# Nanobody Variants Against Sulfurtransferase TusA

The target is sulfurtransferase TusA, shown here as a sequence that may be one domain of it: MKKIFEKKRNILDLRGLYCPDVVSSLRKTMRNIKNGDIILVISDDISIKQDIQYFCNFMGHNILDYHDKYIPFRYLLKRGSSTIT

The binder is a nanobody, numbered like the target straight along the chain shown, and it starts as: QVQLVETGGGSVQAGDSLTLSCAASERIENLPYIGWYRQVPGKEREPVAALFIRSGGTNYADSVEGRFTISRDNAKNTMYLRMSSLKPEDTAVYYCAAVVPLRGGRLKQYWGQGTQVTVSS

Co-folded model of the target and the binder:
Amino acid sequence: MKKIFEKKRNILDLRGLYCPDVVSSLRKTMRNIKNGDIILVISDDISIKQDIQYFCNFMGHNILDYHDKYIPFRYLLKRGSSTIT
Amino acid sequence: QVQLVETGGGSVQAGDSLTLSCAASERIENLPYIGWYRQVPGKEREPVAALFIRSGGTNYADSVEGRFTISRDNAKNTMYLRMSSLKPEDTAVYYCAAVVPLRGGRLKQYWGQGTQVTVSS
Repeated sequence: MKKIFEKKRNILDLRGLYCPDVVSSLRKTMRNIKNGDIILVISDDISIKQDIQYFCNFMGHNILDYHDKYIPFRYLLKRGSSTIT
Repeated sequence: QVQLVETGGGSVQAGDSLTLSCAASERIENLPYIGWYRQVPGKEREPVAALFIRSGGTNYADSVEGRFTISRDNAKNTMYLRMSSLKPEDTAVYYCAAVVPLRGGRLKQYWGQGTQVTVSS
């Protein structure tokens, strides 16, 4: 059912925060979910897309999808293993 | 085109401190991120700590949080990993790693040669 994603089991809402360390928030959230789990990140700040990309590259997570044309910006991430090839 | 050279590895006792250094051929301030991975023989490399340059954020593996600190010195163009309260499980080859953006938004990963850290009980 398409609404499984909309039920939003794991959400990190960064809207309205002055967040000096988006990476720290991502790290804490990813620690609390299992490999393969999906999380929705929500933001009003377009600049966090690069932070998400770099964090996911370092940790081995996947960016499944994103919507960054209008506020709120949304990023769908999948927790991955820490495997580096 | 990024050359990374690790130094500072060695053999220490459990509870000791050790600081690793990583000298880079590119200006660290121009990299997306720079950090440390480690590898135990027979296992895959795992992330240890990273410094995300644009945001100024840091990230640490759960097993080292509170014990390891990543930092940099822009004047020396060097990244550091200060490791305290070392445990035998921290024994590994430690690699400095950085990425460079490529065309199309892809990232190319660069690695140093690795430096051995051995922690005896």

Every structure and effect described here is computed by a structure prediction model that scores the interface; none has been confirmed by experiment.

## Around the second binding loop

Could mutating glycine 57 to serine boost the binder's affinity for the target? Yes, it is predicted to boost binding, and this variant becomes the incumbent. Position 57 sits in CDR2, where the binder's glycine makes no steady contact with the target. The new serine hydrogen-bonds to the target's Asp21 and rests against its Val23. A likely reason is that serine offers acidic Asp21 a polar partner, which glycine has no side chain to provide. In exchange, the binder's Trp111 loses its contact with the target's Ile84.

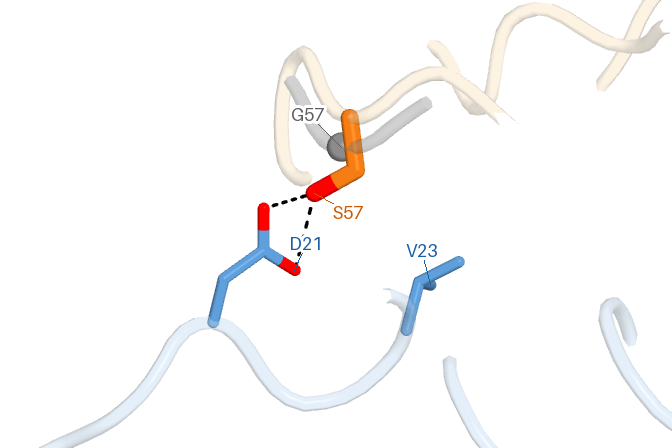
Glycine 57 to serine, with the old side chain in gray, the new one in orange, and the target's Asp21 and Val23 in blue. Only one of the repeated predictions is pictured each time, with dashes for its possible hydrogen bonds; only those that persist from model to model count as bonds in the text.

Does mutating alanine 50 to arginine together with arginine 54 to leucine weaken the interaction between the binder and the target? Yes, the model expects it to weaken the interaction badly, so the incumbent stays. Both positions are in CDR2. In the incumbent, Ala50 packs against the target's Phe58, while Arg54 hydrogen-bonds to the backbone of Ser47 and forms a salt bridge with Asp51. The variant's pose is too uncertain to read new contacts from. One plausible cost is a large, charged arginine where a small alanine met nonpolar Phe58, but the two mutations can't be separated.

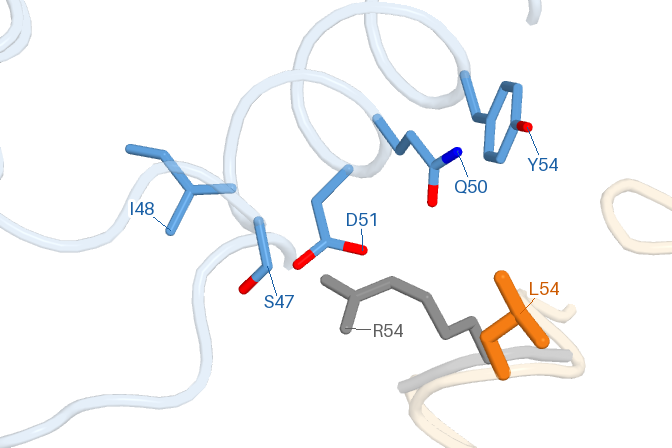
Arginine 54 to leucine, laid onto the earlier design's pose, near the target's Ser47, Ile48, Gln50, Asp51 and Tyr54.

## Where the first loop joins the second

Does mutating proline 32 to glycine together with serine 55 to alanine improve binding to the target? Yes, by a large predicted margin, and this variant is the new incumbent. Pro32, in CDR1, packs against the target's Tyr54; Gly32 only brushes it. In CDR2, residue 55 touches Val23 and Asp51 lightly both before and after. Meanwhile the binder's Val99, in CDR3, gains a contact with Tyr54, and Ser57 loses its hold on Asp21 and Val23. Perhaps the smaller glycine leaves Val99 room to reach Tyr54. That alone hardly accounts for so large a gain, and the credit can't be divided between the mutations.

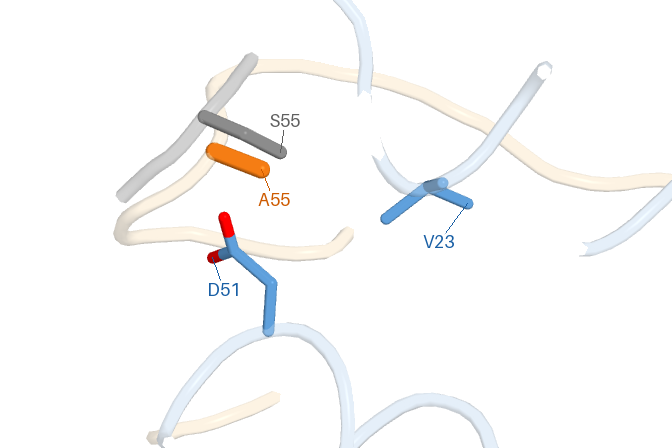
Serine 55 to alanine, near the target's Val23 and Asp51.

Could mutating glycine 32 to alanine together with phenylalanine 52 to tyrosine boost affinity? No, it is predicted to reduce binding severely, and the incumbent stays. Ala32 now packs against the target's Tyr54, but the binder's Val99 lets go of that same residue. In CDR2, Tyr52 keeps Phe52's contacts with Val23, Tyr54 and Phe55 but loses Phe58. Tyr33 gains a hydrogen bond to the backbone of Phe58, while Arg54 no longer packs against Ser47. Even a single added methyl at position 32 may crowd Val99 out, though this pair doesn't show which mutation does the harm.

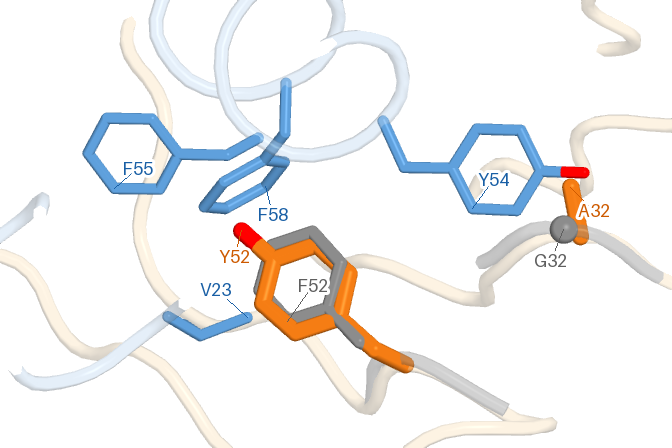
Phenylalanine 52 to tyrosine and glycine 32 to alanine, near the target's Val23, Tyr54, Phe55 and Phe58.

Does mutating asparagine 59 to arginine weaken the interaction? Yes, the prediction is a weaker interaction, and the incumbent is kept. At the end of CDR2, the binder's Asn59 packs against the target's Arg27 and hydrogen-bonds to it. Arg59 still packs there, but without the hydrogen bond and with two positive charges close together. Their repulsion probably explains the loss. Nearby, the binder's Pro47 trades Met59 for Ile84, and Asp62 stops packing against Arg31.

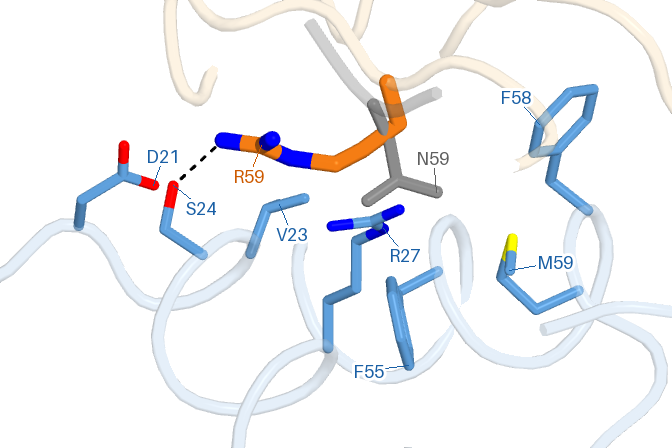
Asparagine 59 to arginine, near the target's Asp21, Val23, Ser24, Arg27, Phe55, Phe58 and Met59.

## The third loop

Does mutating alanine 50 to glycine together with leucine 107 to asparagine improve binding? No, it makes predicted binding far worse, and the incumbent stays. Gly50 barely meets the target's Phe58, which Ala50 packed against. In CDR3, Leu107 covers the target's Gln53, Tyr54 and Asn57, whereas Asn107 keeps only Tyr54. Both mutations remove nonpolar surface, which probably contributes to the predicted loss, but their shares are unknown.

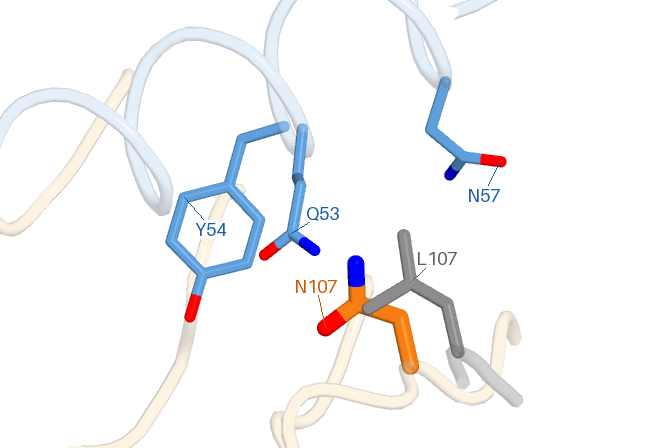
Leucine 107 to asparagine, near the target's Gln53, Tyr54 and Asn57.

Could mutating leucine 107 to tyrosine together with glutamine 109 to isoleucine boost affinity? No, the model predicts weaker binding, and the incumbent holds. Tyr107 still packs against the target's Tyr54 and Asn57 and even adds a hydrogen bond to Asn57, but it loses Gln53. Residue 109, also in CDR3, grazes Asn57 in either form. Away from the loop, the binder's Asp62 stops packing against Arg31. These contacts don't clearly explain the drop; they show only that a new hydrogen bond is no guarantee of a better prediction.

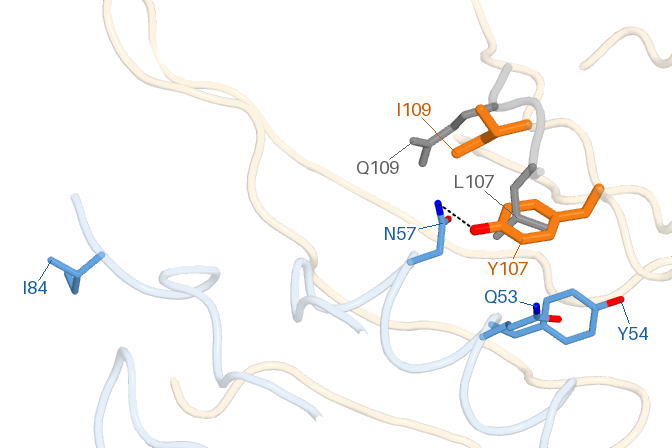
Leucine 107 to tyrosine and glutamine 109 to isoleucine, near the target's Gln53, Tyr54, Asn57 and Ile84.

## Tyrosine 33 and its neighbours

Does mutating tyrosine 33 to histidine weaken the interaction? Yes, the model predicts a weaker interaction, and the incumbent stays. From CDR1, Tyr33 packs against the target's Tyr54, Asn57 and Phe58 and hydrogen-bonds to Asn57. His33 keeps the hydrogen bond and the contacts with Tyr54 and Phe58, but no longer packs against Asn57. Histidine's smaller, more polar ring probably covers this surface less well.

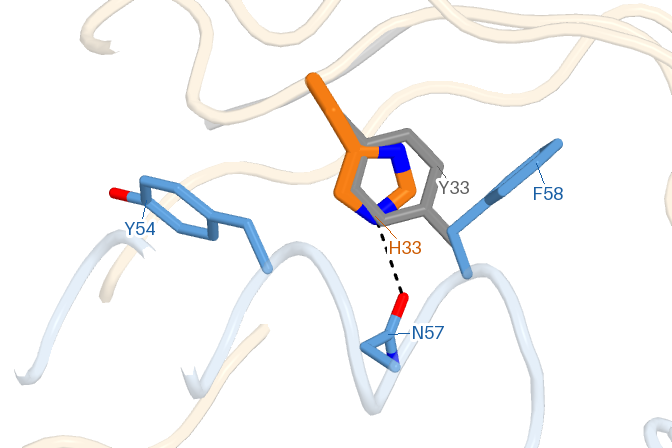
Tyrosine 33 to histidine, near the target's Tyr54, Asn57 and Phe58.

Does mutating tyrosine 33 to glutamine together with alanine 50 to methionine improve binding? No, binding is predicted to be far worse, and the incumbent is unchanged. Tyr33 and Ala50 both pack against the target's Phe58, and Tyr33 also engages Tyr54 and Asn57. The model gives no trustworthy placement for the replacements. Glutamine has no aromatic ring to lay against these residues, a likely part of the problem, but the larger methionine may contribute too.

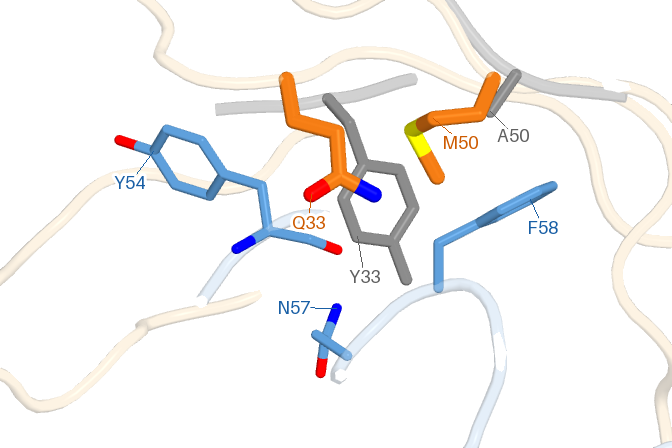
Tyrosine 33 to glutamine and alanine 50 to methionine, near the target's Tyr54, Asn57 and Phe58.

Could mutating glycine 32 to valine together with arginine 54 to glutamine boost affinity? No, a sharp drop in binding is predicted, and the incumbent stays. Gly32 only skims the target's Tyr54, while Arg54 packs against Ser47, hydrogen-bonds to its backbone and forms a salt bridge with Asp51. Again the predicted pose is too unsure to show what replaces these contacts. Valine's bulk beside Tyr54 is one possible cause, but the pair leaves the question open.

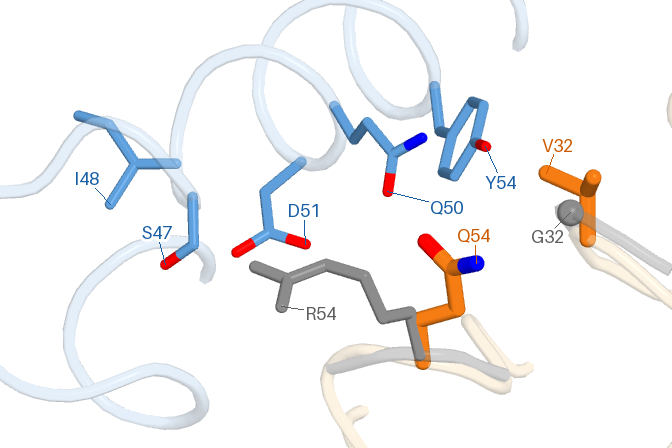
Arginine 54 to glutamine and glycine 32 to valine, near the target's Ser47, Ile48, Gln50, Asp51 and Tyr54.

Does mutating glycine 32 to threonine together with asparagine 59 to tyrosine weaken the interaction? Yes, the predicted interaction is much weaker, and the incumbent stays. Thr32 packs against the target's Tyr54, and the binder's Val99 loses its place there. Tyr59 packs against Arg27, Phe58 and Met59 but gives up Asn59's hydrogen bond to Arg27. Arg54 gains a hydrogen bond to Gln50. Most of these changes look favorable, so the contacts don't explain the size of the loss; threonine's extra bulk displacing Val99 may be part of it.

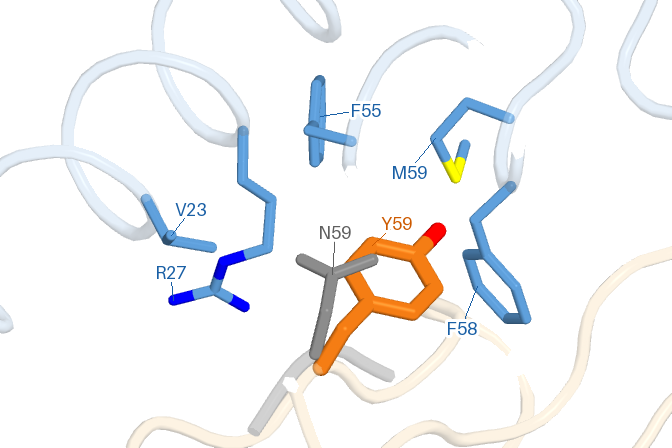
Asparagine 59 to tyrosine, near the target's Val23, Arg27, Phe55, Phe58 and Met59.

Does mutating tyrosine 33 to glycine improve binding? No, it makes predicted binding far worse, and the incumbent remains. Gly33 has no steady contact with the target, so the packing on Tyr54, Asn57 and Phe58 disappears along with the hydrogen bond to Asn57. The binder's Gln109 picks up a hydrogen bond to Asn57, while Asp62 stops packing against Arg31. With only one mutation made, the loss can be put down to removing tyrosine, most likely because its large aromatic side chain fills this spot.

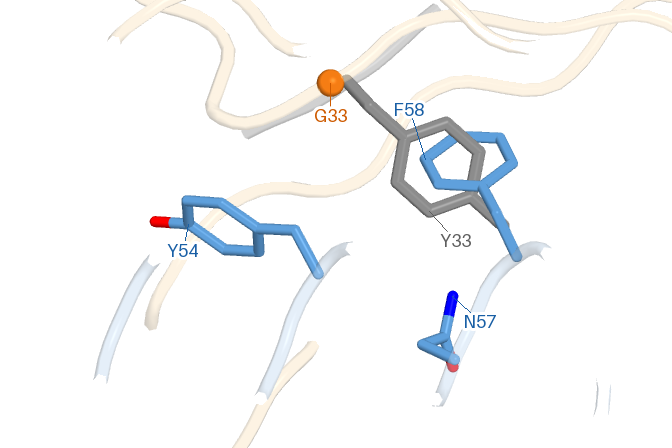
Tyrosine 33 to glycine, near the target's Tyr54, Asn57 and Phe58.

## The second loop again

Could mutating phenylalanine 52 to tyrosine together with arginine 106 to glycine boost affinity? No, binding is predicted to stay level, and the incumbent is kept. Tyr52 packs against the same target residues as Phe52: Val23, Tyr54, Phe55 and Phe58. Arg106, in CDR3, has no steady contact with the target, and neither does Gly106. The binder's Ala61 gains a contact with Ile84. With the main contacts intact, a level result is unsurprising.

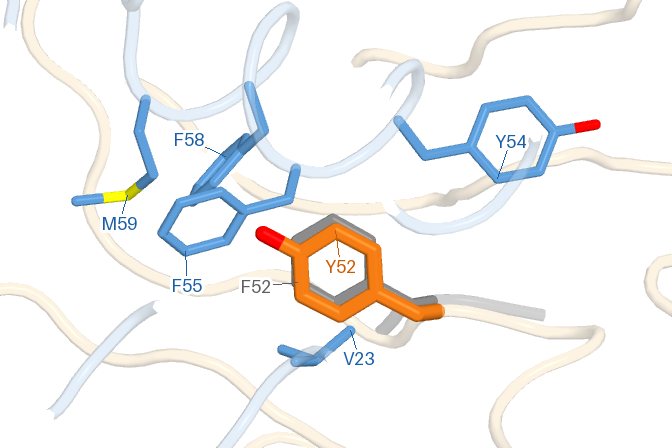
Phenylalanine 52 to tyrosine, near the target's Val23, Tyr54, Phe55, Phe58 and Met59.

Does mutating phenylalanine 52 to tyrosine alone weaken the interaction? No, the interaction is predicted to be essentially unaffected, and the incumbent stays. Tyr52 again keeps all four of Phe52's contacts, and the only loss is Asp62 packing against the target's Arg31. The two side chains are both aromatic and similar in size, which probably makes them interchangeable here. The added hydroxyl gains no hydrogen bond to the target.

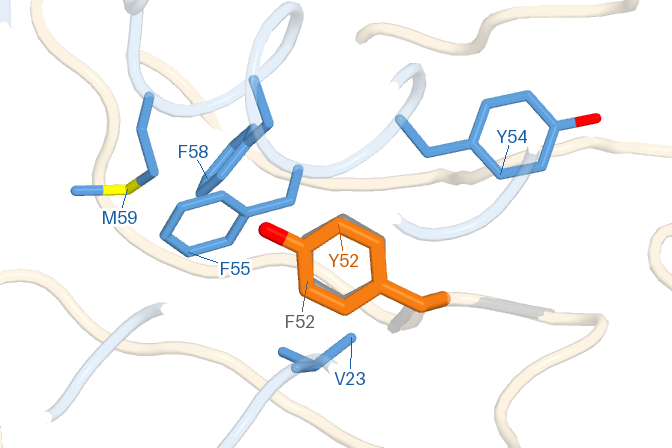
Phenylalanine 52 to tyrosine as a single mutation, near the target's Val23, Tyr54, Phe55, Phe58 and Met59.

Does mutating arginine 54 to serine together with asparagine 59 to isoleucine improve binding? Yes, binding is predicted to improve, and this variant becomes the incumbent. Ser54 gives up arginine's salt bridge with the target's Asp51 and its contacts with Ser47, but hydrogen-bonds to Asp51. Ile59 packs against Val23, Arg27, Phe55, Phe58 and Met59, where Asn59 reached only Arg27. Elsewhere, Pro47 loses Met59, Asp62 stops packing against Arg31, and Glu65 loses its salt bridge with Arg27. Isoleucine probably suits this mostly nonpolar patch, though the gain belongs to the pair.

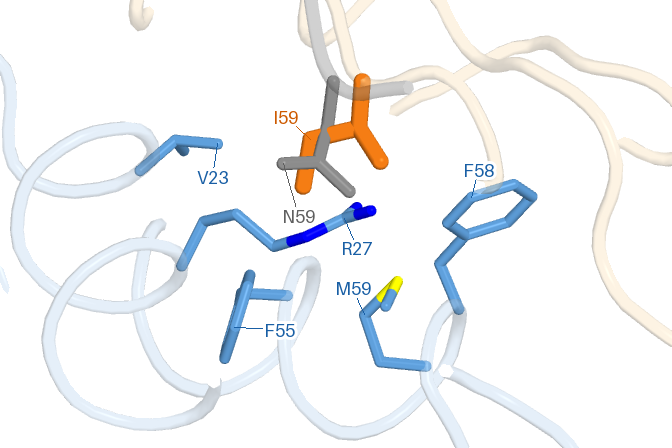
Asparagine 59 to isoleucine, near the target's Val23, Arg27, Phe55, Phe58 and Met59.

Could mutating glycine 32 to alanine together with serine 57 to alanine boost affinity? No, weaker binding is predicted, and the incumbent stays. Ala32 packs against the target's Tyr54 as Val99 leaves it, and Ala57 packs against Val23, where Ser57 only skimmed Asp21, Val23 and Ser24. Tyr33 gains a hydrogen bond to the backbone of Phe58, and Glu44 gains packing and a hydrogen bond at Thr83. Against that, Ser54 loses its hydrogen bond to Asp51, and Glu65 its salt bridge with Arg31. Losing those two polar links may outweigh the gains, but neither mutation can be singled out.

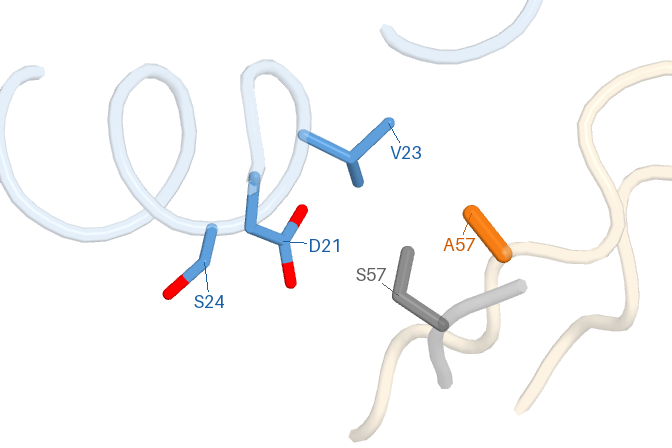
Serine 57 to alanine, near the target's Asp21, Val23 and Ser24.

## The whole interface

The best design overall is the variant that added serine 54 and isoleucine 59 to the earlier glycine 32, alanine 55 and serine 57. It is predicted to bind far better than the starting nanobody, and its sequence is: QVQLVETGGGSVQAGDSLTLSCAASERIENLGYIGWYRQVPGKEREPVAALFISAGSTIYADSVEGRFTISRDNAKNTMYLRMSSLKPEDTAVYYCAAVVPLRGGRLKQYWGQGTQVTVSS

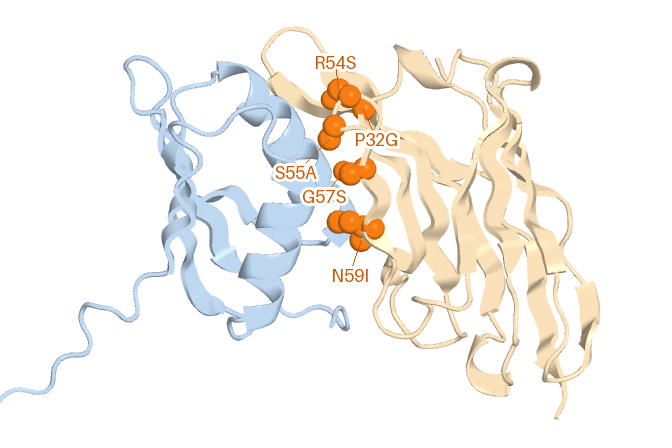
The whole final complex, with the target in pale blue, the binder in pale orange, and the side chains that differ from the start as orange spheres.

## What this target wants from a binder

The predictions favor an aromatic, largely nonpolar core set against the target's Val23, Tyr54, Phe55 and Phe58. Tyrosine at 33 matters most clearly: glycine alone is predicted to be far worse and histidine alone worse. Position 52 accepts phenylalanine or tyrosine about equally. Position 59 favors a nonpolar side chain such as isoleucine, though that evidence comes from a pair; arginine, tested alone beside the target's Arg27, is a poor choice.

Small residues look best at two positions. Every replacement of glycine 32 or alanine 50 accompanies a predicted loss, but each was made alongside another mutation, so this is a cautious lesson. Leucine 107 also looks worth keeping, with the same caveat.

Around the core, polar and charged groups have a place. Serine 57 is predicted to improve on glycine, and position 54 can meet Asp51 with either arginine or serine. In the final model, the binder's Asp62 and Glu65 form salt bridges with the target's basic residues, Asp62 with both Arg27 and Arg31 and Glu65 with Arg31.

What the predictions advise against, then, is positive charge near Arg27, the loss of the aromatic ring at 33 and, more tentatively, added bulk at 32 or 50. Nor is a longer list of contacts a safe guide, since several variants gain contacts and are still predicted to bind worse.